Biochemist: The target is phosphoglycolate phosphatase from Marinifilaceae: MIDSKAIIWDYNGTLLDDLSIGLQSINEMLSKRKLPLLSKESYREVFTFPVKNYYESIGFDFAKEEWDVVAKEFISLYSSLLPKSNIFPEAIQLLSHFSSLGKRQFILSAMEQNMLTHSVKTENIGNFFSEISGIDNIYASSKIENGIQMIKNNQLAPKDVCLLGDTTHDYEVAQELGCYCILIAAGHQSITKLKQTGCPIVVNHLNDIIKN

The starting minibinder is: METAEEIFEEVKDDPELISNVVRIFFGEPPAPENREKVEKLLKRLEERGLSPSDLVRLADEEEAQ

In silico complex, binder last:
């Protein structure tokens, strides 16, 4: 059971089950270029930040194609498919459970802010959150900086916070914030990759958080 | 109410503007010389309930033709 008074949720791959639409988007792009397609398993092994390095690792050649072209294509495909994604059913259960315990809940995401706000509204989960923070500030540059500001603005003690995420980057964010972290291997990265971070708590599914 | 298509028609001849919007999706700020234009565009979109991804989609669709 999480003892933290506040929960910071990553969105993509943690709250939002967007793995299939992300995979469909990249595979359409790979198919157009006659590059090898990714399986769900291989995608979760190779997906990483910076995202440009991930694209290079799966065969994109930025000496032949400009990054802006590839980036626009992905955004276009992903955003058109986003309405077909759903919140993980286990995430709905956990949101309600944490709310019943009086925990404050937040979203901290690398998703663009307007897209994030629209997605949260569409999924009808906005009422759970005291703040929803995506990337939108011309002068704010990173998820870490947004996380620091979120903790400050809400007068949270970092040791009262647990960050829930699905990528190695989420563990890095938690370390920079000085908060606890649980990584869930239900999203964009494999459990093997997540365990390599040394994060003390890595689980396969969101419901494993409350079963332990 | 102004649509994403109407806004795109106005800005499509400034490819640096769209490129700088794309940078935001990947966690990069706009280039300094474009920040004011991008900020105004983002505010314009927000006021109309539109996402910057709507403009990126239209730009991608135009390039594919």
């Amino acid at each position: 059971m999480i003892d933290s008074k506040a929960i910071i949720w990553d969105y993509n791959g943690t709250l939002l089950d967007d793995l299939s639409i992300g995979l469909q988007s990249i595979n359409e792009m790979l198919s157009k270029r006659k590059l090898p397609l990714l399986s769900k398993e291989s995608y979760r092994e190779v997906f990483t930040f910076p995202v440009k390095n991930y694209y290079e690792s799966i065969g994109f050649d930025f000496a032949k194609e400009e990054w802006d072209v590839v980036a626009k294509e992905f955004i276009s495909l992903y955003s058109s498919l986003l309405p077909k994604s759903n919140i993980f059913p286990e995430a709905i259960q956990l949101l309600s459970h944490f709310s019943s315990l009086g925990k404050r809940q937040f979203i901290l995401s690398a998703m663009e802010q307007n897209m994030l706000t629209h997605s949260v509204k569409t999924e009808n989960i906005g009422n759970f959150f005291s703040e929803i923070s995506g990337i939108d500030n011309i002068y704010a540059s990173s998820k870490i900086e947004n996380g620091i500001q979120m903790i400050k603005n809400n007068q949270l003690a970092p040791k009262d916070v647990c960050l829930l995420g699905d990528t190695t980057h989420d563990y890095e964010v938690a370390q920079e914030l000085g908060c606890y972290c649980i990584l869930i291997a239900a999203g964009h990265q494999s459990i093997t990759k997540l365990k390599q971070t040394g994060c003390p708590i890595v689980v396969n599914h969101l419901n494993d958080i409350i079963k332990n | 109410m102004e649509t994403a298509e109407e806004i795109f028609e106005e800005v499509k001849d400034d490819p640096e503007l769209i490129s700088n919007v794309v940078r935001i999706f990947f966690g990069e700020p706009p280039a300094p010389e474009n920040r004011e234009k991008v900020e105004k565009l983002l505010k314009r979109l927000e006021e109309r309930g539109l996402s910057p991804s709507d403009l990126v989609r239209l730009a991608d669709e135009e390039e594919a033709q």

Structural biologist: All structures and binding effects here are inferred by computation, not observed.

Biochemist: What do Pro29Phe and Ser51Gln do to the binder?

Structural biologist: Both sit in loops, Pro29 grazing target Ile138 and Ser51 grazing target Glu112, Asn114 and Met115. The mutant is expected to be a weaker binder. It has no reliable placement; perhaps the larger side chains fit poorly.

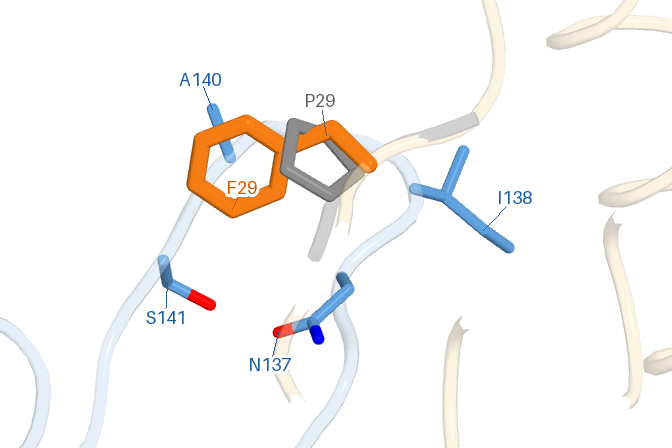
Pro29Phe near target Ile138 and Ala140, with the old side chain gray, the new one orange and target residues blue. In every panel, a dashed line is a polar contact in that particular model; the description keeps to bonds found in a majority of the models.

Biochemist: What about Glu46Asp with Val56Ala?

Structural biologist: Glu46 in helix 3 brushes target Asn114, while Val56 in helix 4 rests against target Lys72 and Ile75. The pair is computed to be strongly unfavorable. No clear binding mode emerges, possibly because alanine leaves a hydrophobic gap.

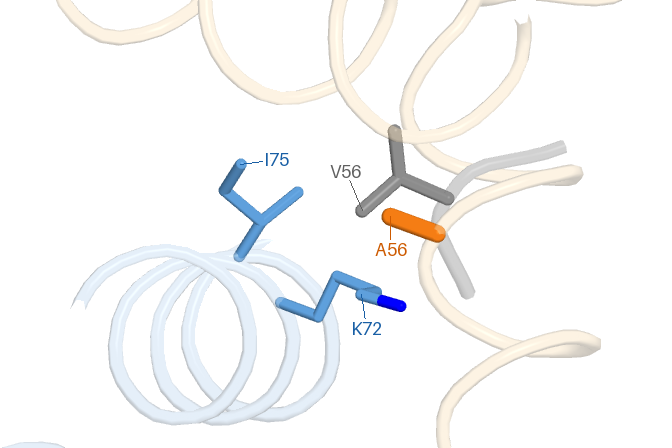
Val56Ala beside target Lys72 and Ile75.

Biochemist: And Arg57Ser with Ala59Gln?

Structural biologist: In helix 4, Arg57 lies against target Ser76, and Ala59 skims target Lys72. A much weaker binder is expected. Its position is uncertain, but serine may be too short to replace arginine's packing.

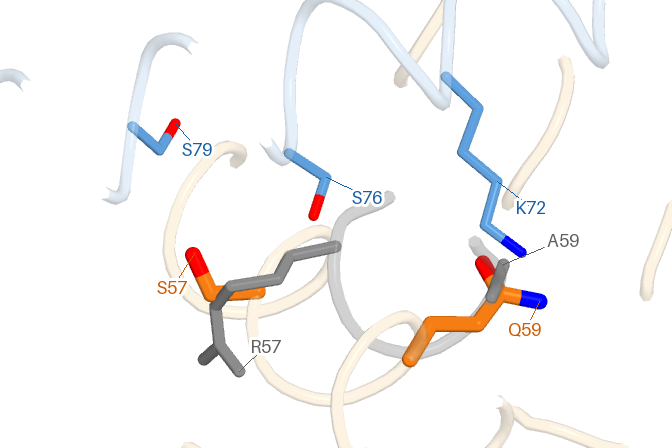
Arg57Ser and Ala59Gln near target Lys72, Ser76 and Ser79.

Biochemist: How do Ile18Val, Phe26Met and Arg57Asn fare?

Structural biologist: In helix 2, Ile18 grazes target Lys72, and Phe26 nestles among target Val51, Trp67, Ala71 and Ile75. Arg57 meets target Ser76. The set is computed to be highly unfavorable, with no dependable pose. Removing an aromatic ring from that hydrophobic patch is one plausible cause.

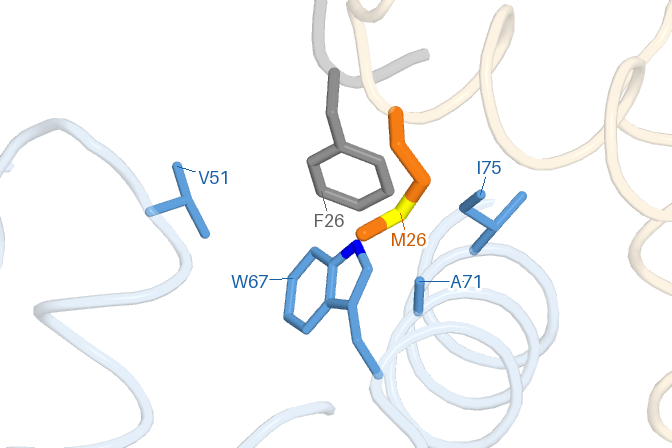
Phe26Met overlaid on the baseline pose, among target Val51, Trp67, Ala71 and Ile75.

Biochemist: What happens with Ile24Arg and Glu46Asp?

Structural biologist: Ile24 in helix 2 lightly contacts target Ile135 and Ile138, as Glu46 does target Asn114. This mutant is expected to bind more weakly. Its contacts are unresolved, though a charge may be unwelcome beside those isoleucines.

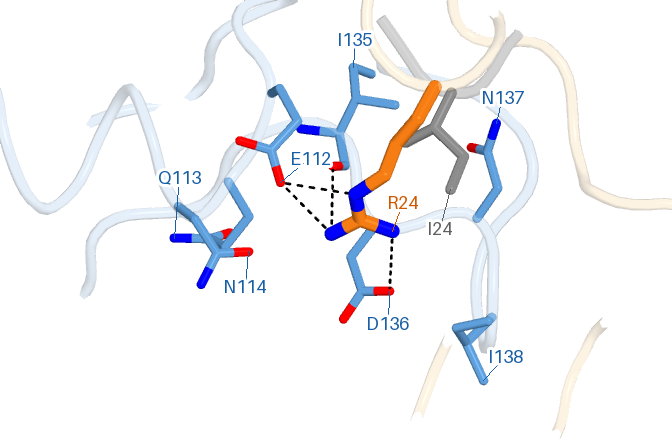
Ile24Arg near target Ile135, Asn137 and Ile138.

Biochemist: And Pro29Ala with Arg57Lys?

Structural biologist: Pro29 skims target Ile138, and Arg57 leans on target Ser76. The pair is computed to be about neutral, so the baseline stays. Ala29 meets target Ala140, and Lys57 meets target Ser76 and Ser80. Lysine probably preserves arginine's long, positively charged reach.

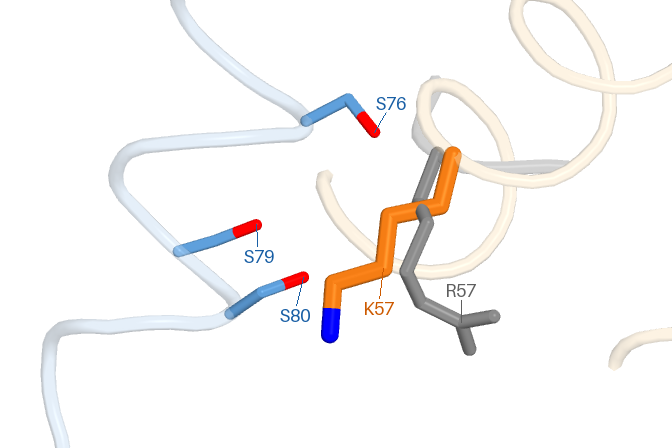
Arg57Lys beside target Ser76, Ser79 and Ser80.

Biochemist: What about Pro29Tyr and Arg57Tyr?

Structural biologist: The same contacts with target Ile138 and Ser76 are at stake. Here a far weaker binder is expected, and it cannot be placed reliably. Bulky rings may fit poorly at either position.

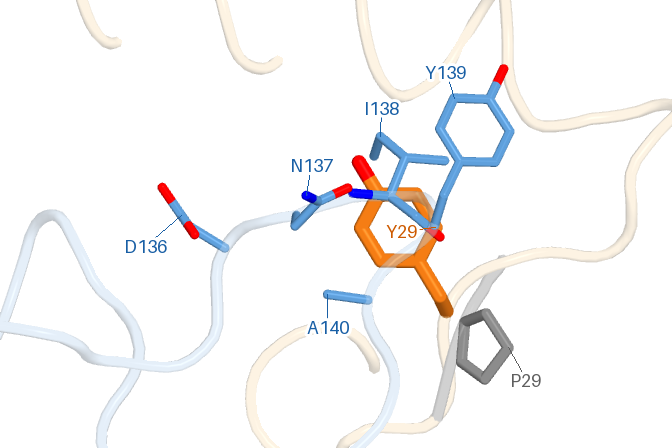
Pro29Tyr overlaid on the baseline pose, near target Ile138, Tyr139 and Ala140.

Biochemist: How about Leu42Tyr with Asp60Tyr?

Structural biologist: Leu42 in helix 3 just reaches target Asp136 and Ile138. Asp60 in helix 4 contacts target Lys72 and hydrogen-bonds to target Ser76. The pair is computed to be favorable and becomes the baseline. Tyr42 packs against target Ile138 and Glu112, hydrogen-bonding to the latter, which binder Pro52 no longer contacts. Tyr60 lies on target Glu73 and Ser76 and hydrogen-bonds to target Lys32. Both tyrosines seem to span gaps, offering a ring for packing and a polar tip.

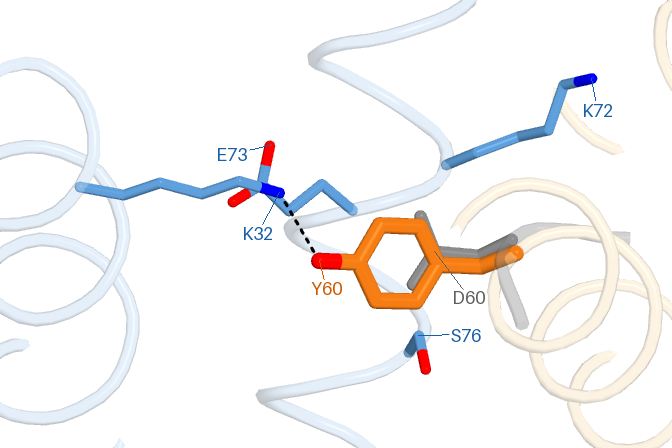
Asp60Tyr among target Lys32, Lys72, Glu73 and Ser76.

Biochemist: What do Ala31Leu and Glu63Asp do?

Structural biologist: Loop residue Ala31 has no lasting target contact, while Glu63 in helix 4 forms a salt bridge with target Lys72. Binding is expected to be about unchanged, and neither mutation is kept. Leu31 stays clear, and Asp63 retains the bridge, suggesting that charge matters more than length here. Binder Phe26 gains contact with target Val51, but hydrogen bonds to target Asn137 and Ile138 are lost.

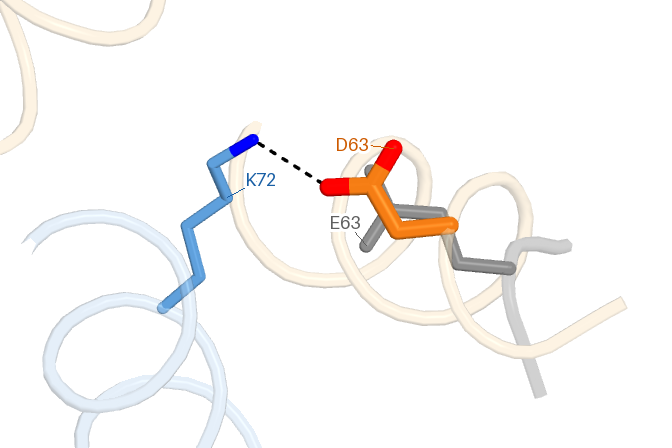
Glu63Asp beside target Lys72.

Biochemist: And Ser53Val with Arg57Lys?

Structural biologist: Ser53 in helix 4 brushes target Ile75, Ser79 and Met115, and Arg57 rests on target Ser76. This is expected to be a stronger binder, and both mutations carry forward. Val53 packs against target Met115, and Lys57 against target Ser76 and Ser79. Contacts with target Tyr139 and Lys72 appear elsewhere. Since Arg57Lys also occurs in a neutral pair, valine's hydrophobic contact may be the difference, though it is not isolated.

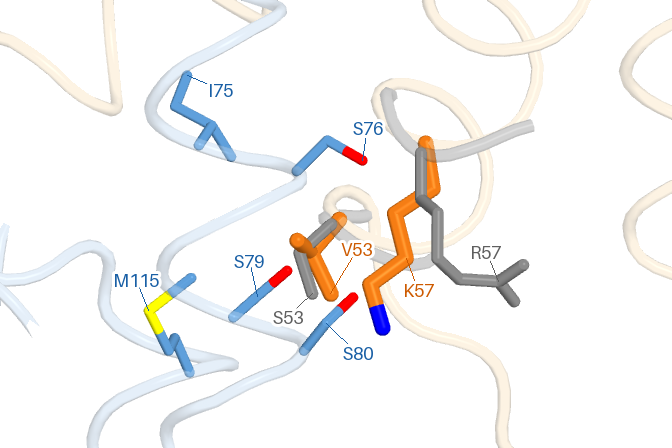
Ser53Val and Arg57Lys near target Ser76, Ser79 and Met115.

Biochemist: What about Glu10Ser, Phe25His and Ser51Leu?

Structural biologist: Glu10 in helix 1 makes no persistent target contact. Phe25 in helix 2 sits against target Ile75, Glu112 and Met115, and Ser51 grazes target Asn114. The trio is computed to be favorable, giving a new baseline. His25 keeps the same partners, Ser10 stays clear, and Leu51 covers target Asn114 and His118. Leucine's added surface may help, as may a polar ring beside target Glu112. Elsewhere, packing extends to target Ala71, Phe74 and Asn137, while binder Ser19, Ile24 and Val56 release target Asp68, Ile135 and Ile75, respectively.

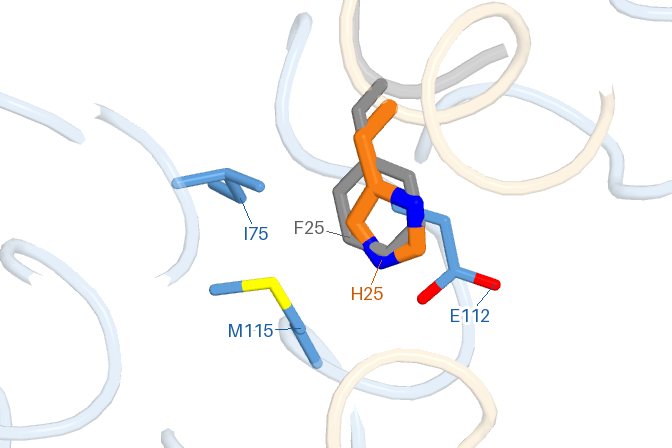
Phe25His among target Ile75, Glu112 and Met115.

Biochemist: How do Tyr42Leu, Val56Gln and Ala59Glu compare?

Structural biologist: Tyr42 now lies on target Asn137 and Ile138. Val56 presses on target Lys72, which Ala59 only skims. The mutant is expected to be a much weaker binder, with no settled pose. Losing the ring or making position 56 polar could each disrupt packing.

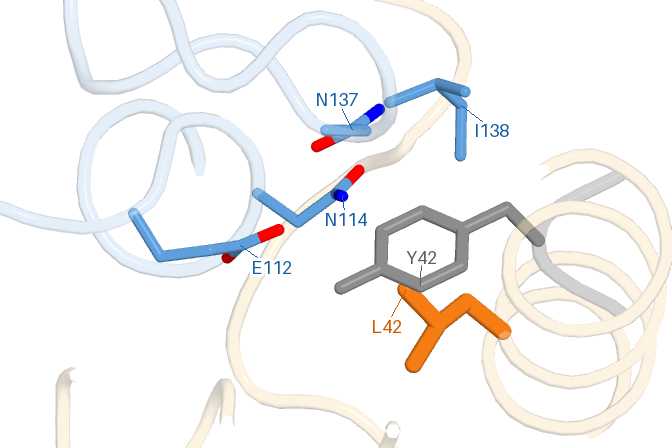
Tyr42Leu overlaid on the baseline pose, near target Asn137 and Ile138.

Biochemist: And Val22Phe, Tyr42Phe and Tyr60Phe?

Structural biologist: Val22 in helix 2 contacts target Ala71 and Lys72, and Tyr42 contacts target Asn137 and Ile138. Tyr60 spans target Lys72, Glu73 and Ser76 and hydrogen-bonds to target Lys32. The combination is computed to be very unfavorable. Phe22 adds target Asp68, but Phe42 merely grazes target Glu112 and Asn114, and Phe60 loses both lysines. The hydroxyls may anchor the rings, although crowding at position 22 could also contribute.

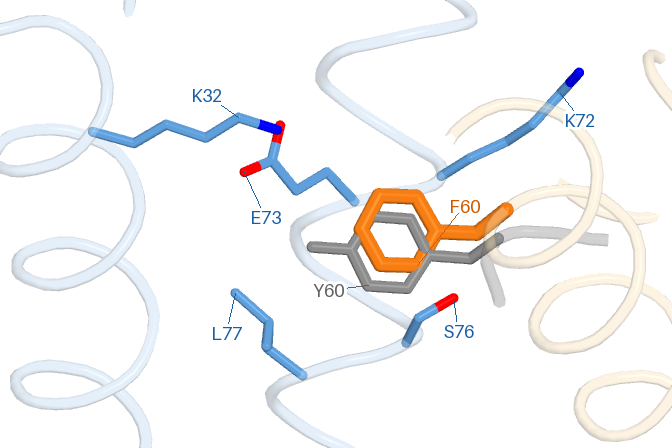
Tyr60Phe among target Lys32, Lys72, Glu73 and Ser76.

Biochemist: What happens with Val56Thr and Glu63Asp?

Structural biologist: Both original residues engage target Lys72, one by packing and one by a salt bridge. Far weaker binding is expected, and the geometry is uncertain. Asp63 appears tolerated in an earlier baseline, so suspicion falls on threonine, which swaps a methyl for a hydroxyl that is costly to bury.

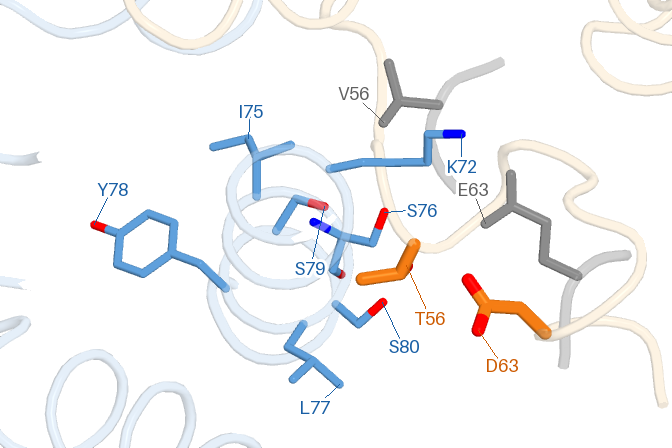
Val56Thr and Glu63Asp overlaid on the baseline pose, near target Lys72, Ile75 and Ser76.

Biochemist: How about Glu28Phe, Arg35Glu and Leu51Lys?

Structural biologist: Loop residue Glu28 brushes target Trp67, Arg35 in helix 3 lies along target Ile138, and Leu51 covers target Asn114 and His118. These mutations are computed to be strongly unfavorable. All alter charge, and without a trustworthy pose the contacts cannot explain the loss.

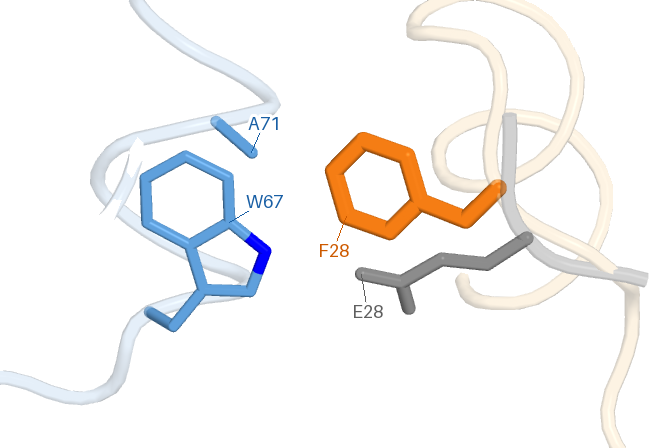
Glu28Phe overlaid on the baseline pose, near target Trp67 and Ala71.

Biochemist: And Arg23Tyr with Val56Asp?

Structural biologist: Arg23 in helix 2 just reaches target Asp68, and Val56 rests on target Lys72. A much weaker binder is expected, with no convincing placement. Despite the nearby lysine, burying a carboxylate probably costs more than it returns.

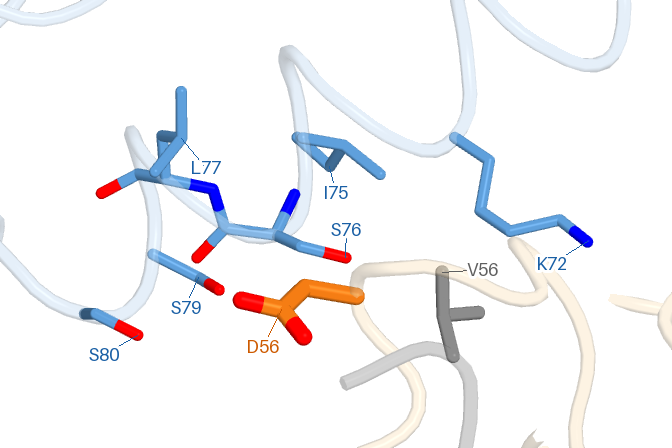
Val56Asp overlaid on the baseline pose, near target Lys72 and Ile75.

Biochemist: What do Arg23Ala, Tyr42Met and Leu51Gly do?

Structural biologist: Arg23 grazes target Asp68, Tyr42 meets target Asn137 and Ile138, and Leu51 meets target Asn114 and His118. The set is computed to be highly unfavorable. Ala23 loses contact, Met42 keeps only target Ile138, and Gly51 scarcely reaches target Asn114. Other contacts shift, with binder His25 and Phe26 losing target Met115 and Phe74, respectively. Smaller side chains seem to loosen the interface.

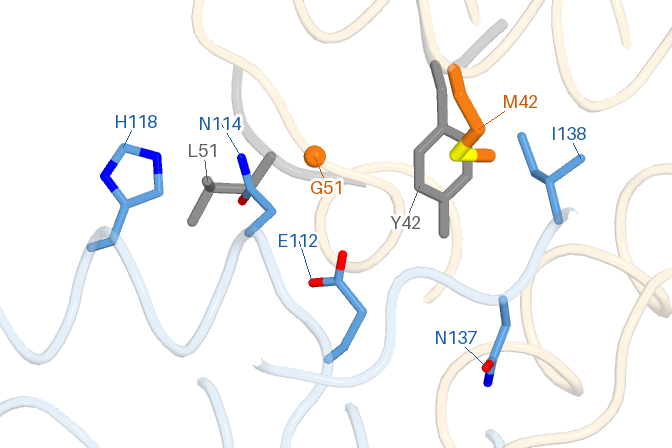
Tyr42Met and Leu51Gly near target Asn114, His118, Asn137 and Ile138.

Biochemist: What about Phe26Tyr, Glu28Leu and Arg35Ile?

Structural biologist: Phe26 sits among target Trp67, Ala71, Phe74 and Ile75. Glu28 skims target Trp67, and Arg35 leans on target Ile138. This mutant is expected to be a far weaker binder. Its arrangement is unresolved; a hydroxyl in the hydrophobic patch or the loss of arginine could be responsible.

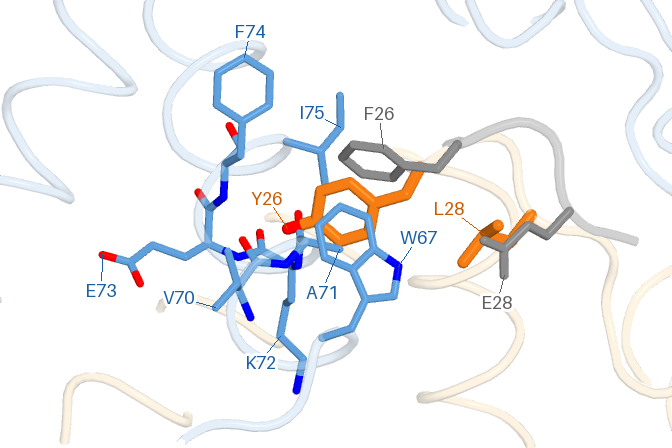
Phe26Tyr and Glu28Leu overlaid on the baseline pose, near target Trp67, Ala71, Phe74 and Ile75.

Biochemist: Which design is best overall?

Structural biologist: The one carrying Glu10Ser, Phe25His, Leu42Tyr, Ser51Leu, Ser53Val, Arg57Lys and Asp60Tyr. It has a confidently predicted interface and is expected to be a far stronger binder than the start: METAEEIFESVKDDPELISNVVRIHFGEPPAPENREKVEKLYKRLEERGLLPVDLVKLAYEEEAQ

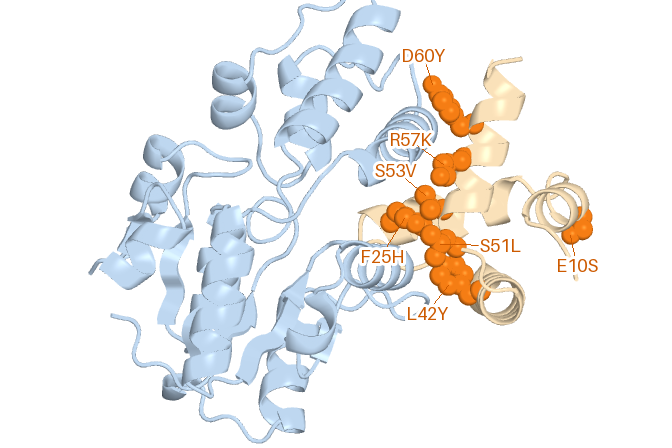
The final complex, with the target pale blue, the binder pale orange and mutated side chains as orange spheres.

Biochemist: So what does this target want from a binder?

Structural biologist: The predictions favor nonpolar packing along the target helix from Trp67 to Ile75, supplied by binder Val22, Phe26 and Val56. Nearby, they favor a long basic side chain at binder position 57, a tyrosine at 60 reaching target Lys32, and an acid at 63 pairing with target Lys72. Binder His25 and the hydrophobic Leu51, Pro52 and Val53 cover the region around target Asn114 and Met115, while binder Arg35, Val38, Glu39 and Tyr42 surround target Ile138.

They disfavor small or polar replacements for binder Val56, methionine or tyrosine at 26, aromatics at 29, and trimming the tyrosines at 42 and 60. Because the mutations come in groups, each of these preferences remains an inference.